# Designing a minibinder against a phosphatase-like domain

The target is the beta-lactamase hydrolase-like protein phosphatase-like domain-containing protein from Gammaproteobacteria.

Target sequence: MKMWMALLVVLVAPLSWGANEMFAENRYVGGQPSAADLQRLAASGVRHVINLRPAAEQAGYDESAAVTAEGMQYHNLPVAGAADISFANAQALDALLADIGDEPVLLHCASGNRVGALMALRAAMQGQDDESAIAEGRRWGMTRLEPVVRQRLQEQDCLIAMKSPC

Starting binder sequence: MSELERFAEVLEKLKERYERDSKVGYLAEFLLRRLERSFRRAAREVRDAEEYERLAKVYEARAEAVLERAERELRQ

Predicted structure:
Amino acid sequence: MKMWMALLVVLVAPLSWGANEMFAENRYVGGQPSAADLQRLAASGVRHVINLRPAAEQAGYDESAAVTAEGMQYHNLPVAGAADISFANAQALDALLADIGDEPVLLHCASGNRVGALMALRAAMQGQDDESAIAEGRRWGMTRLEPVVRQRLQEQDCLIAMKSPC
Amino acid sequence: MSELERFAEVLEKLKERYERDSKVGYLAEFLLRRLERSFRRAAREVRDAEEYERLAKVYEARAEAVLERAERELRQ
């Protein structure tokens, strides 16, 4: 009993180094994984990686090849910056998640900020009010992009009101 | 039947025009929900049936425009 309890405590402490932790059932979120992080995630049962970083944002290794070498599926939905925080990209991310279903997936960008921003827009599209959608985005890692998400939401109200300019 | 309930029925008929599983249907439903919330806020300040009728006509026209915009945005 005591020996097994001590072993469990030790295992929990070392596991935080990769930063890509299980966020919810079958969902992992975070910043750029290392190749070692991908090995750990695959061993934990992760089946998919959704990378929001454009190809021009080099990771220092060939992530697609590393993901595929671990037997996982690689998906790239490029989101370069604020202009790509859009309802079209939130819908594209939702479609990827729908195709993946309940299979374990990592969603990442450089820091998790862009993942959180698209998840906020996705939550709004799914019927959450703006503040609930923003809170969901923060749960997923949104930080500096919150003002951009608020602008995208407010723009819809302006366009719905038929104002020019918006 | 209140004018608010009548507007909600107009929105439901417009939603039925678009299937929920299509890309246009999902975005159209999102925009129509936001339009309905905008109408409800504006309607709270209205005091008589004539003013409410004018507000409802404006919002019905906006609902049609919102659907046309959703179609254009996703056809690219």
């Amino acid at each position: 009993m005591k020996m097994w309890m001590a072993l469990l405590v030790v295992l929990v402490a070392p596991l935080s180094w990769g930063a890509n932790e299980m966020f919810a059932e079958n969902r992992y979120v975070g910043g750029q994984p290392s190749a070692a992080d991908l090995q750990r995630l695959a061993a934990s049962g992760v089946r998919h990686v959704i990378n929001l970083r454009p190809a021009a944002e080099q990771a220092g290794y060939d992530e697609s090849a590393a993901v595929t070498a671990e037997g996982m599926q690689y998906h790239n939905l490029p989101v370069a910056g604020a202009a790509d925080i859009s309802f079209a990209n939130a819908q594209a991310l939702d479609a990827l998640l729908a195709d993946i279903g309940d299979e374990p997936v990592l969603l990442h960008c450089a820091s998790g900020n862009r993942v959180g921003a698209l998840m906020a827009l996705r939550a709004a599209m799914q019927g959450q009010d703006d503040e609930s959608a923003i809170a969901e985005g923060r749960r997923w890692g949104m930080t500096r992009l919150e003002p951009v998400v608020r602008q995208r939401l407010q723009e819809q109200d302006c366009l719905i009101a038929m104002k020019s300019p918006c | 039947m209140s004018e608010l309930e009548r507007f909600a029925e107009v929105l439901e008929k417009l939603k039925e025009r678009y299937e929920r599983d299509s890309k246009v249907g999902y975005l159209a439903e999102f925009l129509l929900r936001r339009l309905e919330r905008s109408f409800r806020r504006a309607a709270r300040e209205v005091r008589d049936a004539e003013e409410y009728e004018r507000l409802a006509k404006v919002y019905e026209a906006r609902a049609e425009a919102v659907l046309e915009r959703a179609e254009r945005e996703l056809r690219q």

Every structure and every change in binding described here is a computer prediction, not an experimental observation.

## Design 1

Is the binder mutation F30→V predicted to enhance binding?

Result: No, predicted binding falls.

Valine replaces an aromatic ring in helix 2 with a small, branched side chain. Neither version settles reliably on the target, so no contact explains the drop. The starting binder remains the parent sequence, the best so far and the base for the next mutation.

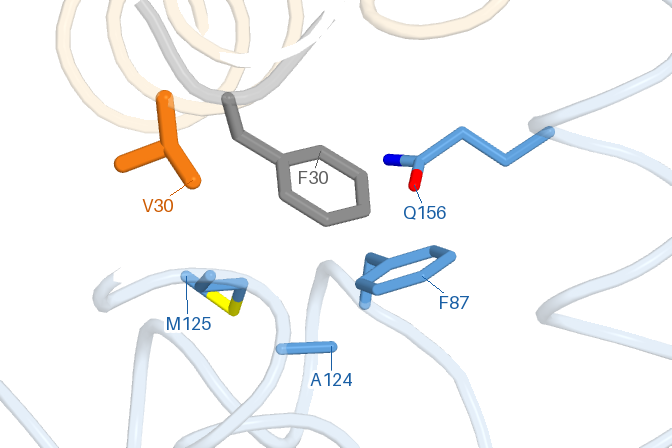
F30→V near target F87, A124, M125 and Q156, with the old side chain gray, the new one orange and target residues blue. Only one of the repeated predictions is pictured each time, with dashes for its possible hydrogen bonds; the text goes by what most predictions agree on, which may be fewer bonds.

## Design 2

What affinity change is expected from K23→M, L27→A, R34→M and R69→F together?

Result: A predicted decrease.

Positive charges in a binder loop (23), helix 2 (34) and helix 3 (69) give way to hydrophobic groups, while L27 in helix 2 shrinks. The binder's placement stays uncertain, and no single mutation can be blamed. All four are dropped.

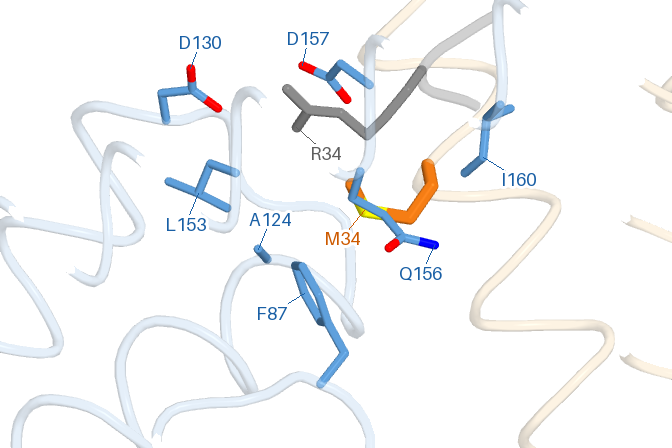
R34→M with target residues including D130, Q156, D157 and I160.

## Design 3

Does predicted binding survive A42→R intact?

Result: Yes, it stays about level.

A methyl group in helix 2 becomes a long, positively charged side chain. With no dependable binding geometry before or after, we cannot assign it a partner. The parent sequence keeps its alanine.

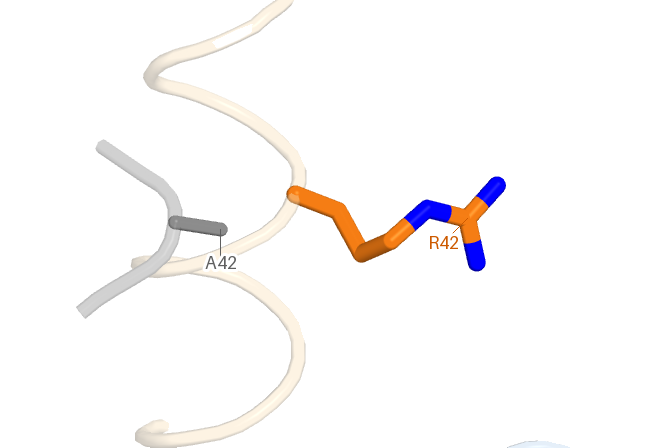
A42→R, with no target residue near enough to be drawn.

## Design 4

Could L31→F boost the binder's modelled grip on the target?

Result: No, it likely weakens it.

Phenylalanine keeps this helix 2 position hydrophobic but makes it bulkier and flatter. The complex is still too uncertain to show why that is unfavorable. L31 stays.

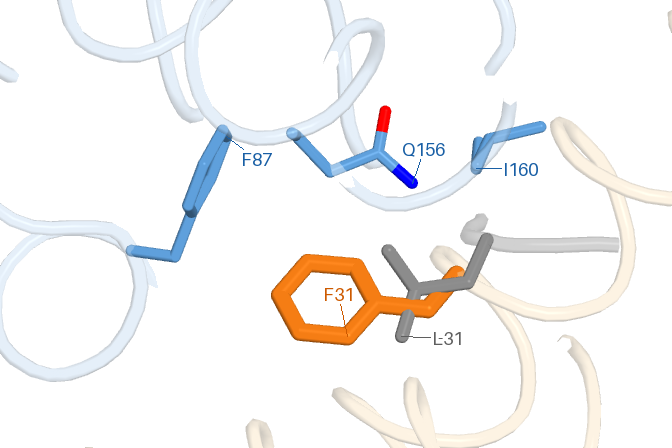
L31→F beside target F87, Q156 and I160.

## Design 5

Do L31→N, R34→M, R62→F and V66→F together enhance computed binding?

Result: No, they reduce it.

Helix 2 gains a polar amide and loses a charge, while helix 3 trades an arginine and a valine for aromatic rings. No trustworthy interface emerges, and the effects cannot be separated. The parent sequence is unchanged.

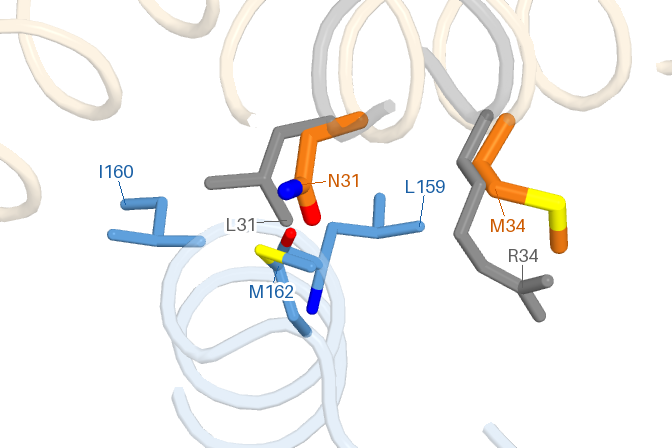
R34→M and L31→N near target L159, I160 and M162, with the old binder overlaid on the new pose.

## Design 6

How is affinity expected to change with L35→D, R62→Q, A65→E and R69→L?

Result: It is predicted to decrease.

An acid enters helix 2, and helix 3 gains another while losing two arginines. The binder becomes markedly more negative, but without a settled position on the target we cannot tell whether charge is the cause. The set is discarded.

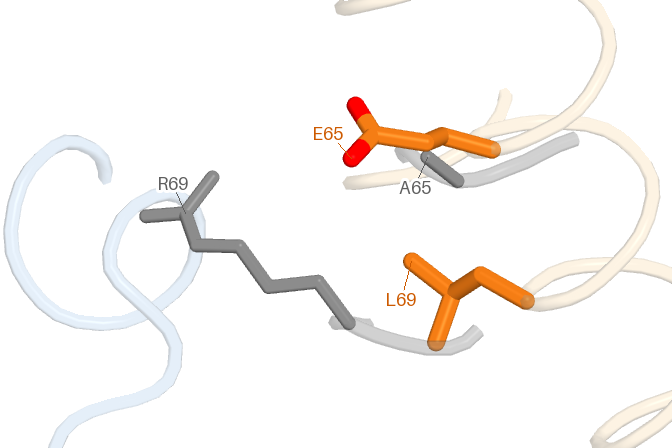
R69→L and A65→E, with the old binder overlaid on the new pose and no target residue within drawing range.

## Design 7

Does modelled binding hold up under R62→V?

Result: No, it weakens.

Valine removes the reach, charge and hydrogen-bond donors of this helix 3 arginine. Position 62 is changed alone this time, so the loss belongs to it, although the docking is too uncertain to reveal a mechanism. R62 is retained.

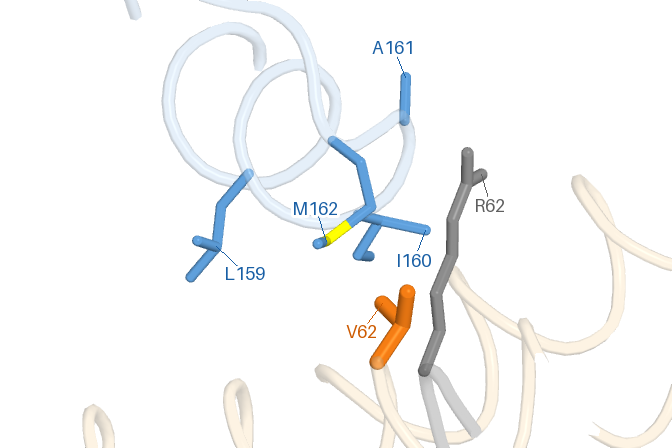
R62→V beside target L159, I160, A161 and M162.

## Design 8

Could F30→D, L31→I, L35→A and A65→S strengthen predicted binding?

Result: No, they likely reduce it.

Helix 2 loses much of its hydrophobic bulk, and helix 3 gains a hydroxyl. That might leave less nonpolar surface to bury, but there are no reliable contacts to check this against. None of the mutations is kept.

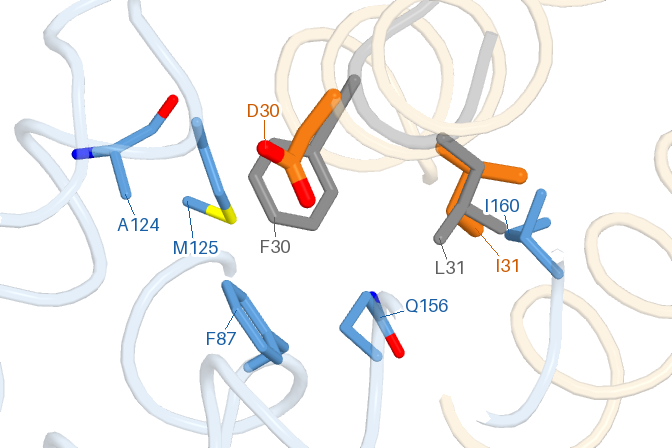
F30→D and L31→I with target F87, A124, M125, Q156 and I160.

## Design 9

Does L35→V enhance binding in the prediction?

Result: Yes, by a large margin.

The binder now takes up a well-defined position, with V35 in helix 2 resting against I160 on a target helix. Valine is shorter than leucine yet still hydrophobic, so it may let the helices approach closely while covering the isoleucine. Aspartate and alanine here came only with other mutations, so they neither confirm nor refute that reading. This design becomes the parent sequence.

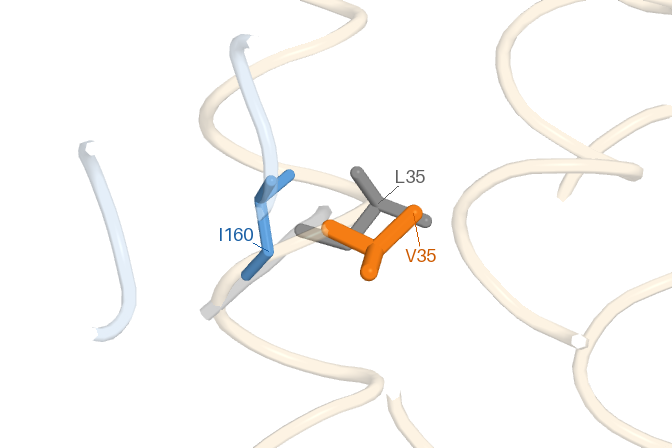
L35→V against target I160.

## Design 10

What is the expected affinity change for S38→D?

Result: A large predicted decrease.

Binder S38, about a turn along helix 2 from V35, only grazes target I160 and A161. With aspartate there, the whole binder loses its defined placement. A larger, charged group is probably costly beside these nonpolar side chains, which suggests that even a light contact can restrict what fits. S38 stays.

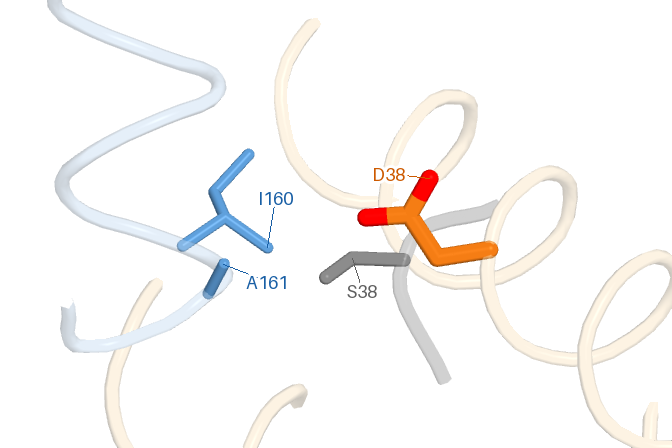
S38→D beside target I160 and A161.

## Design 11

Does computed binding survive K23→S, V24→L, G25→K and L27→I intact?

Result: Yes, and it improves.

In the binder's loop, the backbone hydrogen bond between K23 and target Q91 gives way to a glancing contact from S23. V24 brushes Q91, whereas L24 has no lasting partner, and position 25 in helix 2 has none either way. L27 lies against target F87 and M125, while I27 in this design keeps only F87.

The contacts thin out, so they do not explain the gain. Replacing glycine may steady helix 2, but no mutation is tested alone. All four enter the parent sequence.

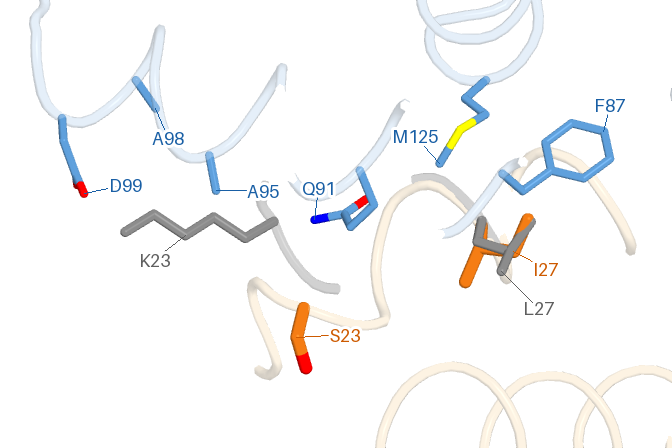
L27→I and K23→S with target residues including F87, Q91 and M125.

## Design 12

Could Y26→L boost modelled binding?

Result: Yes, it likely does.

Y26, early in the binder's helix 2, skims target Q91, D94 and M125. Leucine sits more firmly against D94, M125 and Q126, although binder F30 loses its contact with target Q156. A smaller side chain may simply fit this spot better than a tyrosine ring. L26 is carried forward.

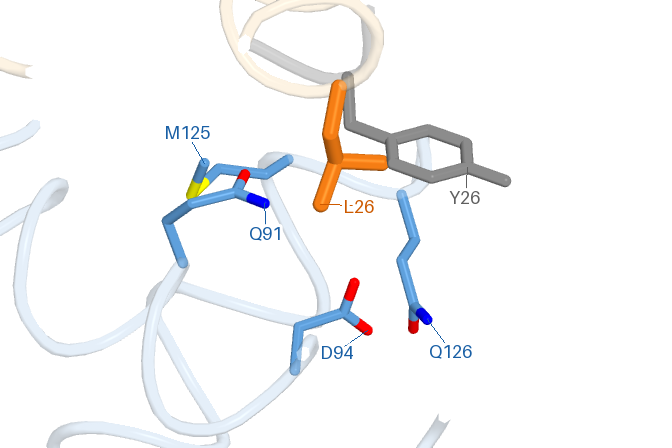
Y26→L among target Q91, D94, M125 and Q126.

## Design 13

Is L26→D predicted to enhance binding?

Result: Yes, predicted binding rises.

Binder D26 stays against target M125 but leaves Q126, and it puts a negative charge near target D94, which should be repulsive. Elsewhere, binder F30 regains Q156, while binder R33 loses a hydrogen bond to the backbone of target M125.

The local contacts do not account for the gain. Leucine and then aspartate each improve matters, so compactness may count for more than hydrophobicity here. Aspartate also tends to suit the start of a helix. D26 joins the parent sequence.

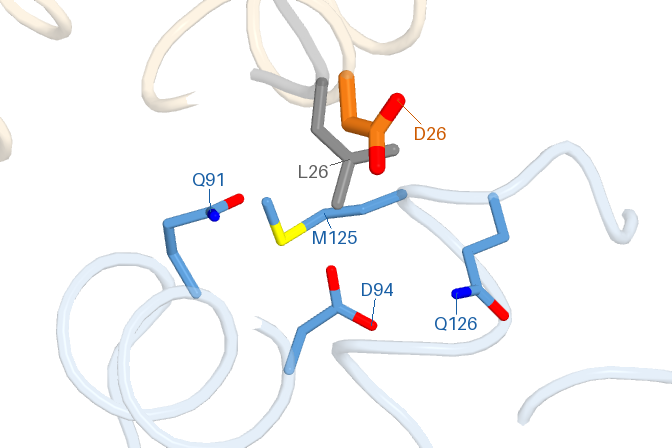
L26→D among target Q91, D94, M125 and Q126.

## Design 14

What should we expect R34→I to do to affinity?

Result: A large decrease is predicted.

R34 reaches from the binder's helix 2 to form salt bridges with target D130 and D157. Isoleucine is short and uncharged, and with it the binder no longer docks in a dependable way. This charge pairing probably anchors the interface. The weaker predictions for the combinations containing R34→M are compatible with that, though they do not isolate it. R34 is kept.

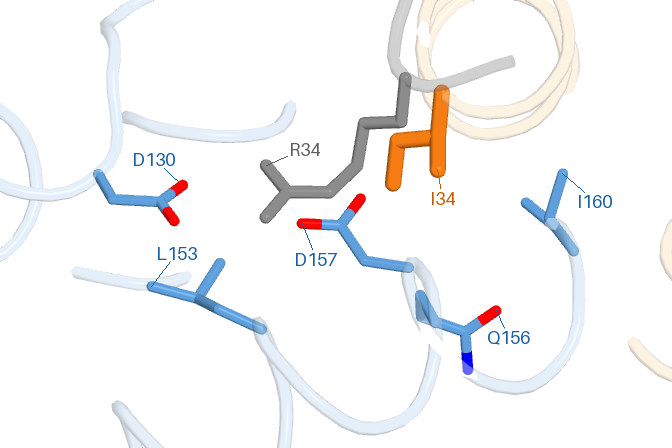
R34→I with target D130, L153, Q156, D157 and I160.

## Design 15

Does predicted binding come through F30→Y intact?

Result: No, it weakens sharply.

Binder F30 nestles among target F87, A124, M125, L153 and Q156. Tyrosine keeps the other neighbors but loses L153, and binder V66 in helix 3 comes away from target I160. The added hydroxyl may be hard to accommodate in this mostly nonpolar pocket, shifting the binder. Valine also fares worse here, in the starting binder, so the site seems to prefer a plain aromatic ring. F30 stays.

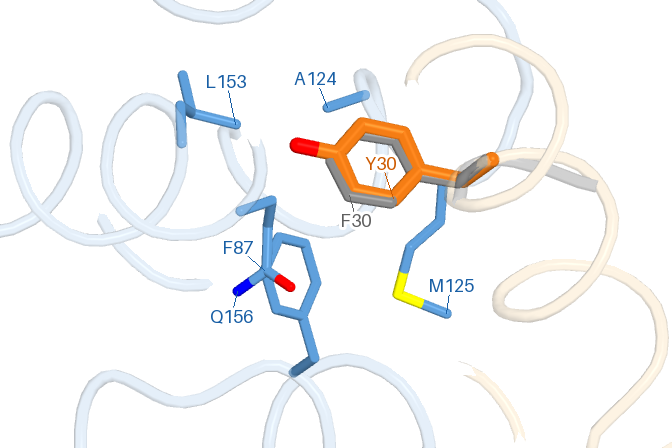
F30→Y among target F87, A124, M125, L153 and Q156.

## What this target wants from a binder

Design 13 is the best overall, carrying K23→S, V24→L, G25→K, Y26→D, L27→I and L35→V. Its interface is modelled with confidence, and its predicted binding is far better than the starting binder's.

Final binder sequence: MSELERFAEVLEKLKERYERDSSLKDIAEFLLRRVERSFRRAAREVRDAEEYERLAKVYEARAEAVLERAERELRQ

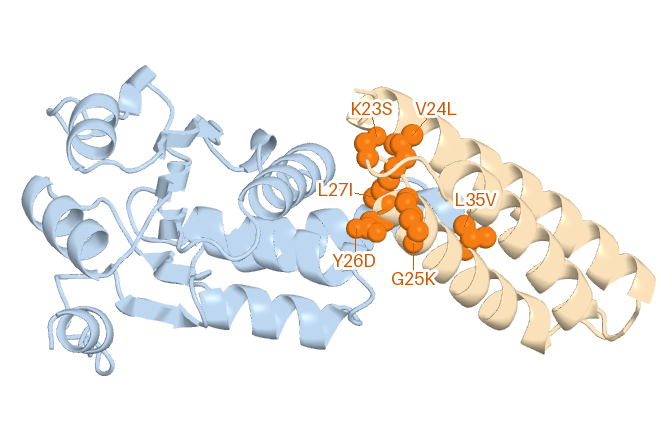
The final complex, with the target pale blue, the binder pale orange and side chains that differ from the start as orange spheres.

The predictions favor a helix 2 that combines closely fitted hydrophobic side chains with arginines. Binder F30 occupies the pocket around target F87, M125 and L153, flanked by I27 against F87 and M125 and by L31 against Q156. Binder R34 pairs with target D130 and D157, R37 also pairs with D157, and R33 hydrogen-bonds to the backbone of A124. Position 26, beside target M125, does better with something smaller than tyrosine.

Target I160 is the other focus, covered by binder V35, Y59 and V66. From helix 3, R62 hydrogen-bonds to its backbone and lies along A161 and M162, while R69 meets L159 and L74 meets A88 and Q91. Several of these supporting positions are never varied alone, so their preferences are less certain.

Above all, the predictions favor phenylalanine at binder position 30, arginine at 34, valine at 35 and a small, neutral residue at 38. They argue against extra bulk at 31 or 35, valine in place of R62, a hydroxyl on the ring at 30, an acid at 38, and losing the positive charge that faces target D130 and D157.